# Substitutions in a nanobody against a DUF3791 domain-containing protein

The target is a DUF3791 domain-containing protein from Bacteroidales.

Target sequence: MNSDILRDKAEYLMSLISHFAERNGLSVPQAYRYVKRYGGICLVDEHYDIMHTLSFTDALGSMTMYMKRQGGAVG

Starting nanobody, numbered sequentially along the chain: QVQLQESGGGLVQAGGSLRLSCTTSGRTSSIDIISWFRQAPGEEREFVGAIFLELGVTDYADSVKGRFTISRDNAKNTFYLQMNSLKTEDTAVYYCAAELDDTVDDLGPTDYWGQGTQVTVSS

Modelled complex:
């Protein structure tokens, strides 16, 4: 497993979490914990290859909708 | 329970550098995030940056990107905020804070804060 790919995936995830926080009036730590609880980290980990080819807005929207399906109330 | 203590604050000229330390004790193996915040007089507390220990990445507010870096020592009980190219607008009390991996209320306020350390940037 290539450590540069893992770093790129983690940076992509943090960019999504950061913008999720901003969009929803959360602090970054709050957003991280929410995204972790409702499966957003697993989603990005499993589907990175497709997600990062989408527009950022589409990827963020997809992650938000997925977490709502998992029981989350935000977004 | 986790205790945090900041140190390393002081007076520095604009363009200079300063390194803050955050020493953690107690249930340190449960820490998932170490964050840095700052607060200038009469302003709301502002996020500066965080290190996400499980992911192994850092994130920064736009106002400090490229100038500030968060790192961890090998003993893993001390975290640093390296502040380079300091500006007068960086003047504030700087706080470190911790999120634990067993927190139940994911949208609740951060539970663990240090006392703060003053950074003053003179022109």
């Amino acid at each position: 497993m290539n450590s540069d790919i893992l770093r790129d995936k983690a940076e992509y995830l943090m960019s999504l979490i950061s913008h999720f926080a901003e969009r929803n009036g959360l602090s970054v730590p709050q957003a991280y914990r929410y995204v972790k609880r409702y499966g957003g980290i697993c989603l990005v980990d499993e589907h990175y290859d497709i997600m990062h080819t989408l527009s950022f807005t589409d990827a963020l929207g997809s992650m938000t909708m997925y977490m709502k399906r998992q029981g989350g109330a935000v977004g | 329970q986790v205790q945090l203590q900041e140190s390393g604050g002081g007076l520095v000229q604009a363009g200079g550098s300063l390194r803050l330390s955050c020493t953690t004790s107690g249930r340190t193996s449960s820490i998932d995030i170490i964050s840095w915040f700052r607060q200038a007089p009469g302003e709301e507390r502002e996020f500066v940056g965080a290190i996400f220990l499980e992911l192994g990445v850092t994130d920064y507010a736009d106002s400090v990107k490229g100038r500030f870096t968060i790192s961890r020592d090998n003993a893993k009980n001390t975290f640093y905020l390296q502040m380079n190219s300091l500006k007068t607008e960086d003047t504030a009390v700087y706080y470190c804070a911790a999120e634990l991996d067993d927190t139940v209320d994911d949208l609740g306020p951060t539970d663990y804060w240090g006392q703060g350390t003053q950074v003053t940037v003179s022109s």

All structures and outcomes here are computed predictions, and none has been checked by experiment.

## T103→E

How would T103→E change the binder's engagement with the target? Predicted engagement stays about the same, so the starting design remains the parent, the best design so far on which each step builds.

In the binder's CDR3, T103 rests against target R33. Glutamate keeps that contact and adds a salt bridge. The charges match, but the cost of drawing them out of water may cancel the gain.

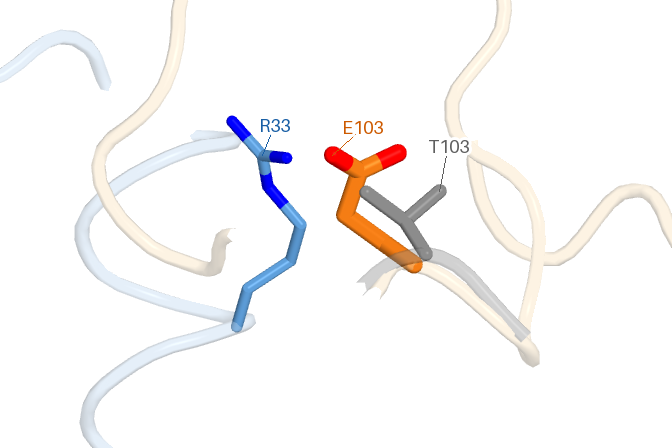
T103→E beside target R33, with the old side chain in gray, the new one in orange and the target in blue. The close-ups each come from a single predicted structure, whose polar contacts are dashed; the discussion ignores those that don't recur across predictions.

## F52→Y

What is the binding outcome of F52→Y? No meaningful shift is predicted, and F52 stays.

This CDR2 ring lies against target M14, V28 and Y32. Tyrosine keeps M14 and Y32 but loses V28, while binder T103 gains a backbone hydrogen bond to target R37. The site appears to accept either aromatic ring.

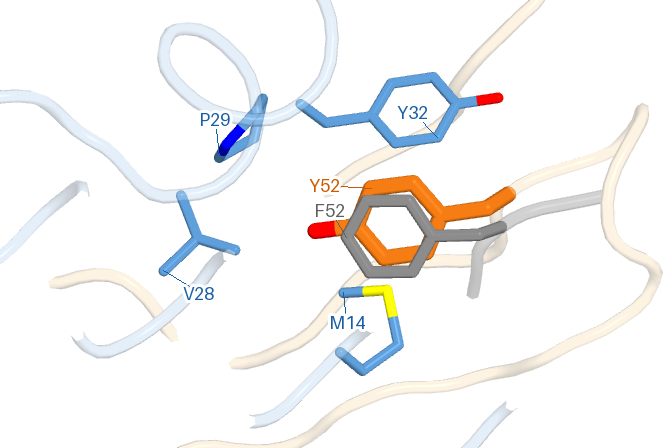
F52→Y among target M14, V28, P29 and Y32.

## E99→P/L100→Q/T103→E

Is E99→P/L100→Q/T103→E bad news for binding? Yes, predicted binding falls, and the parent is kept.

In the parent, E99 touches target P29, T103 touches target R33, and L100 has no steady partner. The variant cannot be placed reliably, so its contacts are unknown. T103→E was neutral alone, which casts suspicion on the other two substitutions or on the combination.

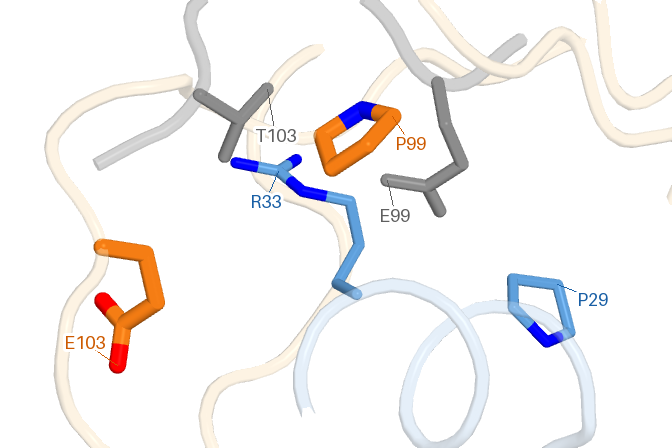
E99→P and T103→E with target P29 and R33.

## L55→H

Could L55→H weaken the interaction with the target? Yes, it is expected to, and L55 is retained.

The CDR2 leucine sits against target L13 and Y32, whereas the histidine variant yields no dependable bound structure. A polar ring is probably a poor match for this greasy patch.

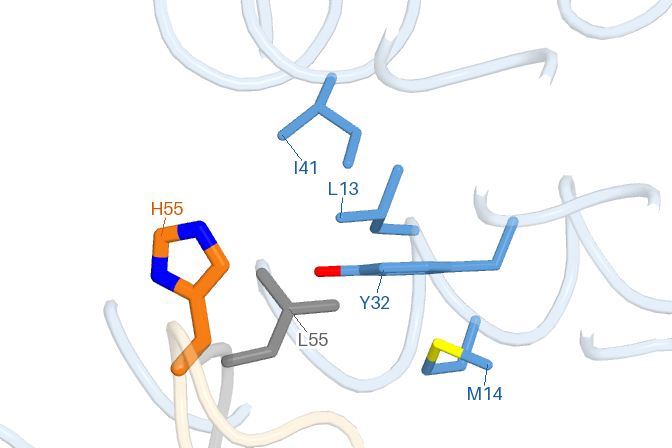
L55→H near target L13, M14, Y32 and I41.

## I33→F/V104→D/L107→D

How would I33→F/V104→D/L107→D alter engagement? Modelled engagement is essentially unchanged, and the parent stays.

In CDR1, F33 meets target P29 and Y32 as isoleucine did. Neither new aspartate finds a steady partner, so V104's backbone hydrogen bond to target R37 goes, along with L107's contacts with target L26, Q30, Y34 and V74. Other CDR3 contacts loosen too. Meanwhile, binder D32 gains a hydrogen bond to target Y32, and binder D101 a salt bridge to target K36, which may offset the losses.

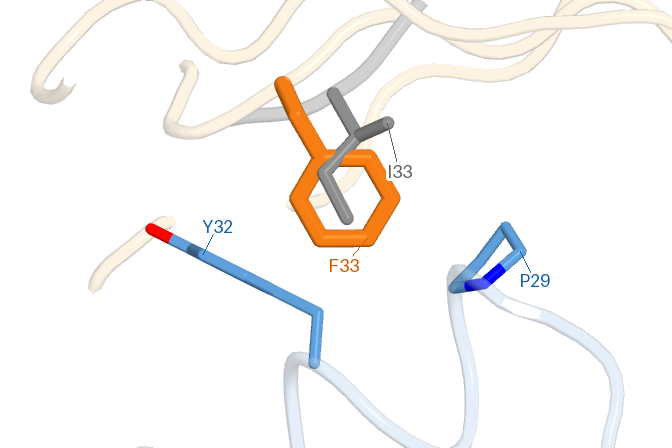
I33→F against target P29 and Y32.

## D32→Y/F52→M/D102→W

What does D32→Y/F52→M/D102→W do to binding? A reduction is predicted, so the set is dropped.

The substitutions remove the charge that pairs binder D32 with target K36, and the ring that meets target M14, V28 and Y32. Binder D102 has no stable contact to lose. Either removal could matter, but the variant's placement is too uncertain to say.

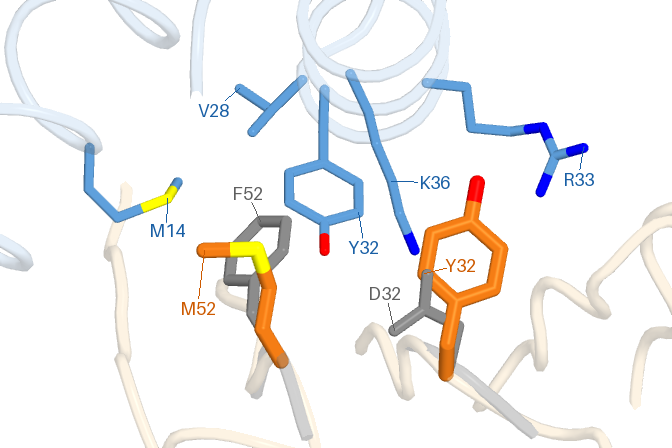
F52→M and D32→Y, overlaid on the parent's pose, with target M14, V28, Y32, R33 and K36.

## L55→F/V57→I/D111→E

Would L55→F/V57→I/D111→E be bad news for the binder? Yes, its computed binding is weaker, and none of these is kept.

In the parent, L55 contacts target L13 and Y32, V57 contacts target A10 and M14, and D111 has no lasting partner. Enlarging two nearby CDR2 side chains might crowd the interface, though there is no trustworthy model of the complex to confirm it.

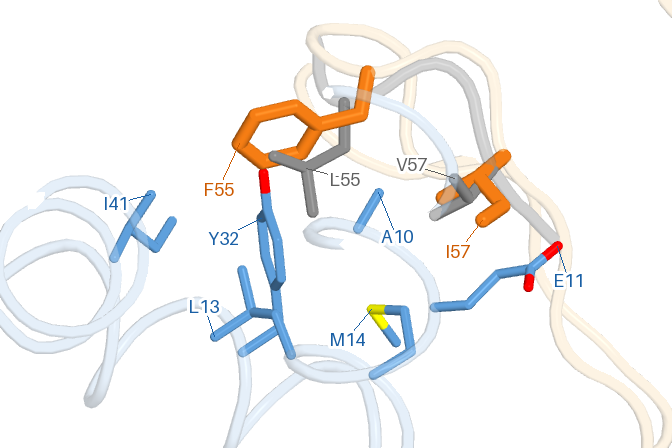
L55→F and V57→I with target A10, E11, L13, M14, Y32 and I41.

## D59→W

Could D59→W weaken the interaction? That is unlikely, as it is predicted to strengthen it greatly. This variant becomes the parent.

In CDR2, D59 touches target M14 and forms a hydrogen bond with target S18. Tryptophan preserves both interactions and spreads along the target helix, covering E11, M14, S15 and S18. Elsewhere, binder F37 gains contact with target P29, and binder V57 loses target M14. The broad indole ring probably helps by burying surface that a small, charged aspartate cannot cover.

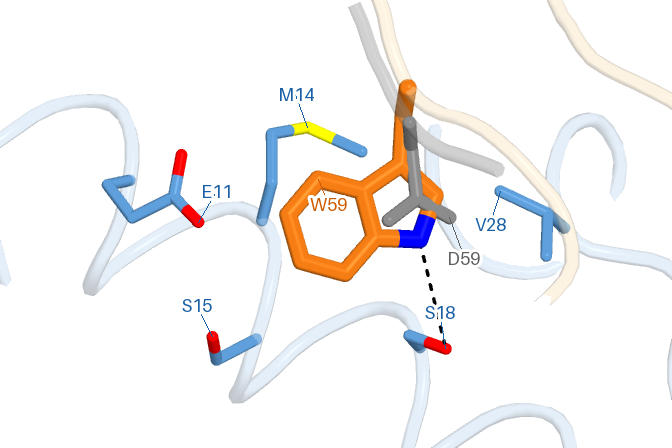
D59→W alongside target E11, M14, S15, S18 and V28.

## F52→L/E99→Q/L107→H

How would F52→L/E99→Q/L107→H affect engagement? It weakens sharply in the prediction, and the parent stands.

In this parent, E99 forms a salt bridge with target R33, which neutral glutamine cannot reproduce. Binder F52 meets target M14 and Y32, and binder L107 lies against target L26, Y34 and V74. All of these positions change at once and no reliable complex emerges, so the blame cannot be divided.

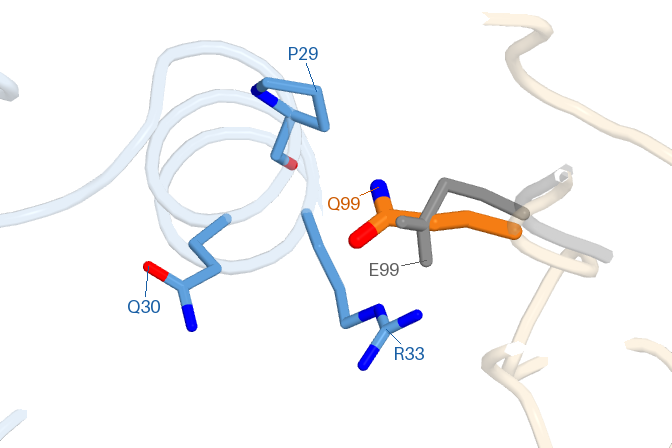
E99→Q near target P29, Q30 and R33.

## W59→D/T103→D/D106→P

What is the outcome for binding of W59→D/T103→D/D106→P? The prediction is a reduction, so the parent is unchanged.

Aspartate at binder position 59 gives up target E11 and S15, and D103 loses threonine's contacts with target R33 and R37. P106 still lies against target R33, Y34 and R37, but without aspartate's salt bridge or backbone hydrogen bond. Given the effect of D59→W alone, its reversal is a likely contributor.

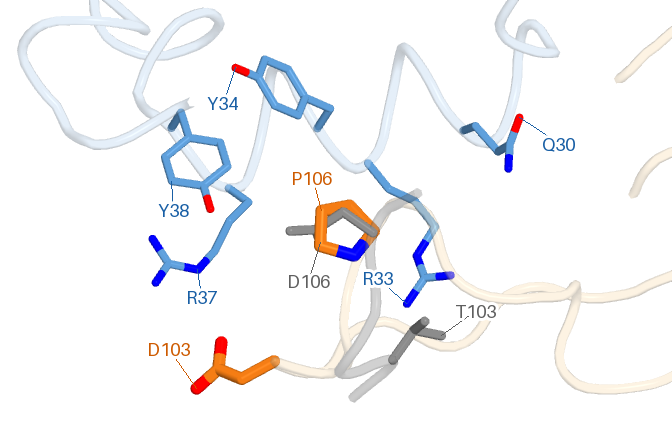
D106→P and T103→D with target Q30, R33, Y34, R37 and Y38.

## F52→L/T103→V/D106→N

Is F52→L/T103→V/D106→N bad news for the interaction? Yes, predicted binding is far weaker, and the set is discarded.

Asparagine lacks the charge that pairs binder D106 with target R37, valine removes a hydroxyl near target R33, and leucine replaces the ring against target M14 and Y32. The variant has no credible docked arrangement to inspect. Both sets containing F52→L fare very poorly, which suggests that the ring matters without isolating its role.

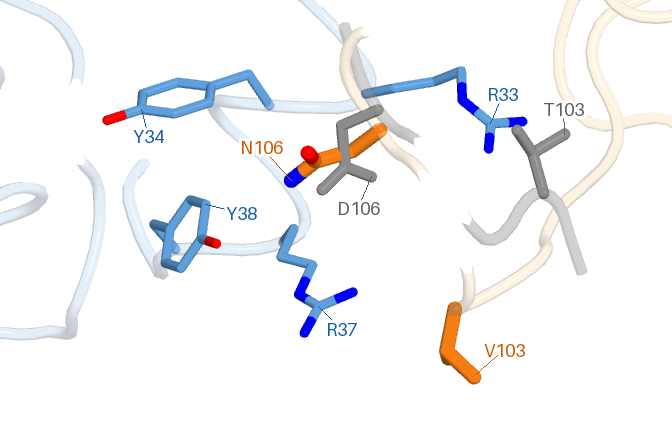
D106→N and T103→V with target R33, Y34, R37 and Y38.

## L55→I/E99→K/D105→S

Could L55→I/E99→K/D105→S loosen the hold on the target? Probably not, as binding is expected to strengthen. All three pass into the new parent.

Binder position 55 shifts from target L13 and M14 to Y32. K99 touches target P29 and Q30 but loses the salt bridge to target R33, which now pairs with binder D32 and touches binder I33. S105 gives up a glancing contact with that arginine. The gain may come from this rearrangement, but no single substitution can be credited.

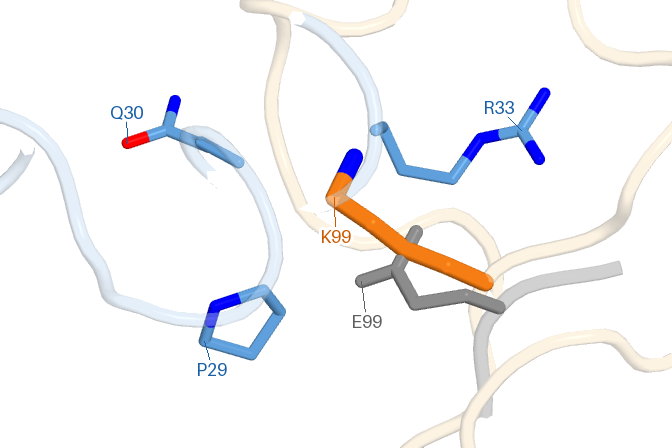
E99→K beside target P29, Q30 and R33.

## K99→D/D106→P/T110→P

How would K99→D/D106→P/T110→P change engagement? Modelled engagement strengthens, and this variant takes over as the parent.

D99 forms a salt bridge with target R33, while binder D32 loses its own. P106 gives up salt bridges to target R33 and R37 but lies against both residues and target Y34. Binder S105 gains a backbone hydrogen bond to R33, and P110 makes no steady contact. An acid may suit the arginine better than lysine does, and the prolines may stiffen CDR3, but these effects are not separated.

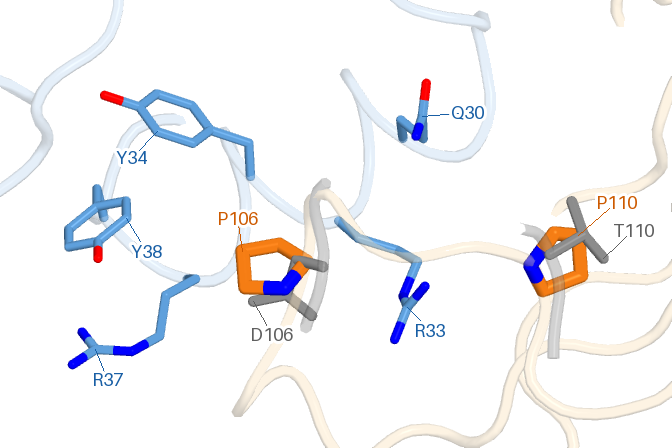
D106→P and T110→P with target Q30, R33, Y34, R37 and Y38.

## W59→L/S105→W/P109→Y

What happens to binding with W59→L/S105→W/P109→Y? A large reduction is predicted, and the parent is retained.

L59 reaches target M14 and V28 but leaves S15 and S18 uncovered. W105 loses serine's backbone hydrogen bond and only grazes target R33, as position 109 does before and after. Both the smaller footprint and the missing bond may contribute.

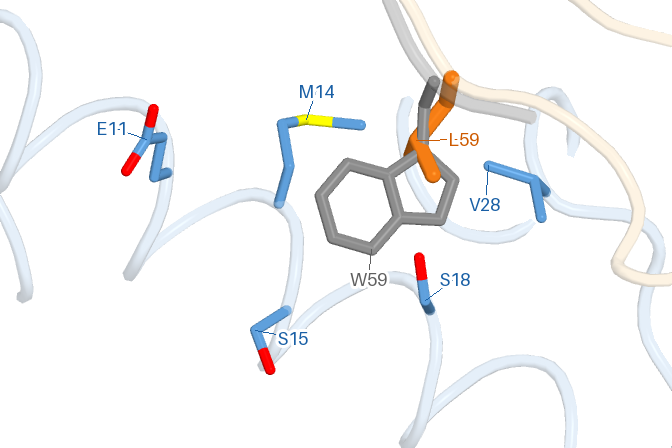
W59→L with target E11, M14, S15, S18 and V28.

## W59→T

Is W59→T bad news for binding? Yes, computed binding declines, so tryptophan stays.

Of target M14, S15, S18 and V28, threonine reaches only M14. Binder F52 picks up target V28, apparently without making up the difference. This single substitution supports the idea that position 59 needs a broad side chain.

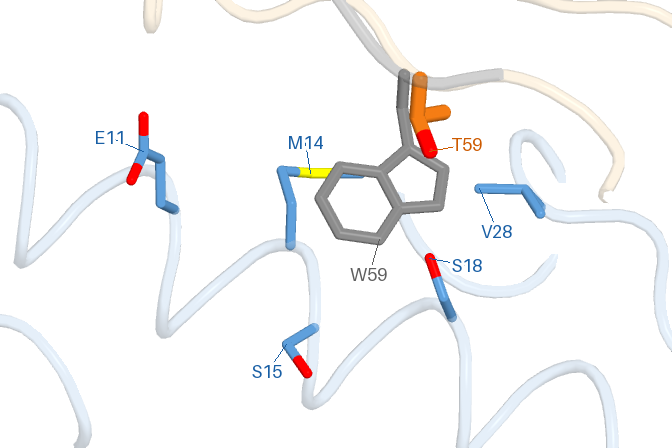
W59→T with target E11, M14, S15, S18 and V28.

## D99→V

Could D99→V weaken the interaction? Yes, the predicted weakening is large, and D99 is kept.

Valine still touches target R33 but cannot form the salt bridge. Binder I33 also loses R33, and binder G108 loses its backbone hydrogen bond to target Q30. The charge pair seems important in this parent. Lysine served here earlier, however, perhaps because binder D32 and D106 then paired with the arginine.

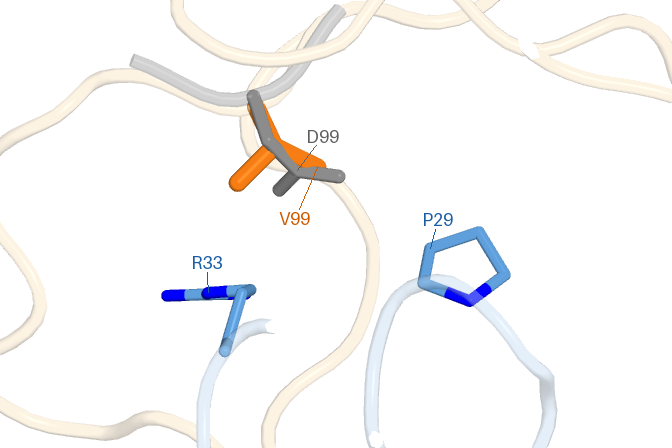
D99→V next to target P29 and R33.

## I55→F/W59→D/D101→E

How would I55→F/W59→D/D101→E shift engagement? It weakens in the model, and the parent remains.

F55 keeps target Y32 and trades M14 for L13 and I41. D59 retains only target V28, and E101 loses a faint contact with target K36. Binder S105 also loses its hydrogen bond to target R33. Removing tryptophan is again a plausible cause, though the other substitutions may share in it.

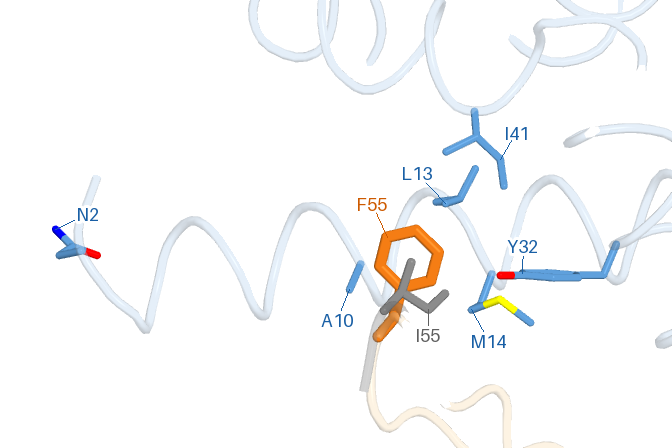
I55→F among target N2, A10, L13, M14, Y32 and I41.

## The design with L55→I/D59→W/E99→D/D105→S/D106→P/T110→P

The last parent is the best of the series. Its interface is modelled with confidence, and its predicted binding is far stronger than that of the start.

Final sequence: QVQLQESGGGLVQAGGSLRLSCTTSGRTSSIDIISWFRQAPGEEREFVGAIFLEIGVTWYADSVKGRFTISRDNAKNTFYLQMNSLKTEDTAVYYCAADLDDTVSPLGPPDYWGQGTQVTVSS

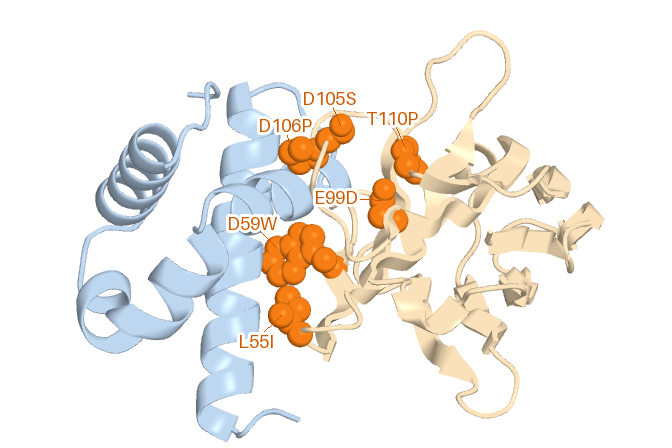
The whole final complex, with the target in pale blue, the binder in pale orange and the side chains that differ from the start as orange spheres.

In the binder's CDR2, the predictions favor tryptophan at 59, covering target M14, S15, S18 and V28. They also favor an aromatic ring at 52 and aliphatic side chains at 55 and 57, facing the patch formed by target A10, M14 and Y32.

Around the target's basic residues, they favor well-placed acids: binder D99 pairs with target R33, and binder D32 and E54 with target K36. Binder P106 and L107 add contact around target Y34, although the proline is never tested alone and the leucine is dispensable in one combination.

The predictions argue against shrinking binder position 59, putting histidine at 55 or replacing D99 with valine, and less directly against losing the ring at 52. They also caution against counting on every new salt bridge, since the one from E103 brings no computed gain.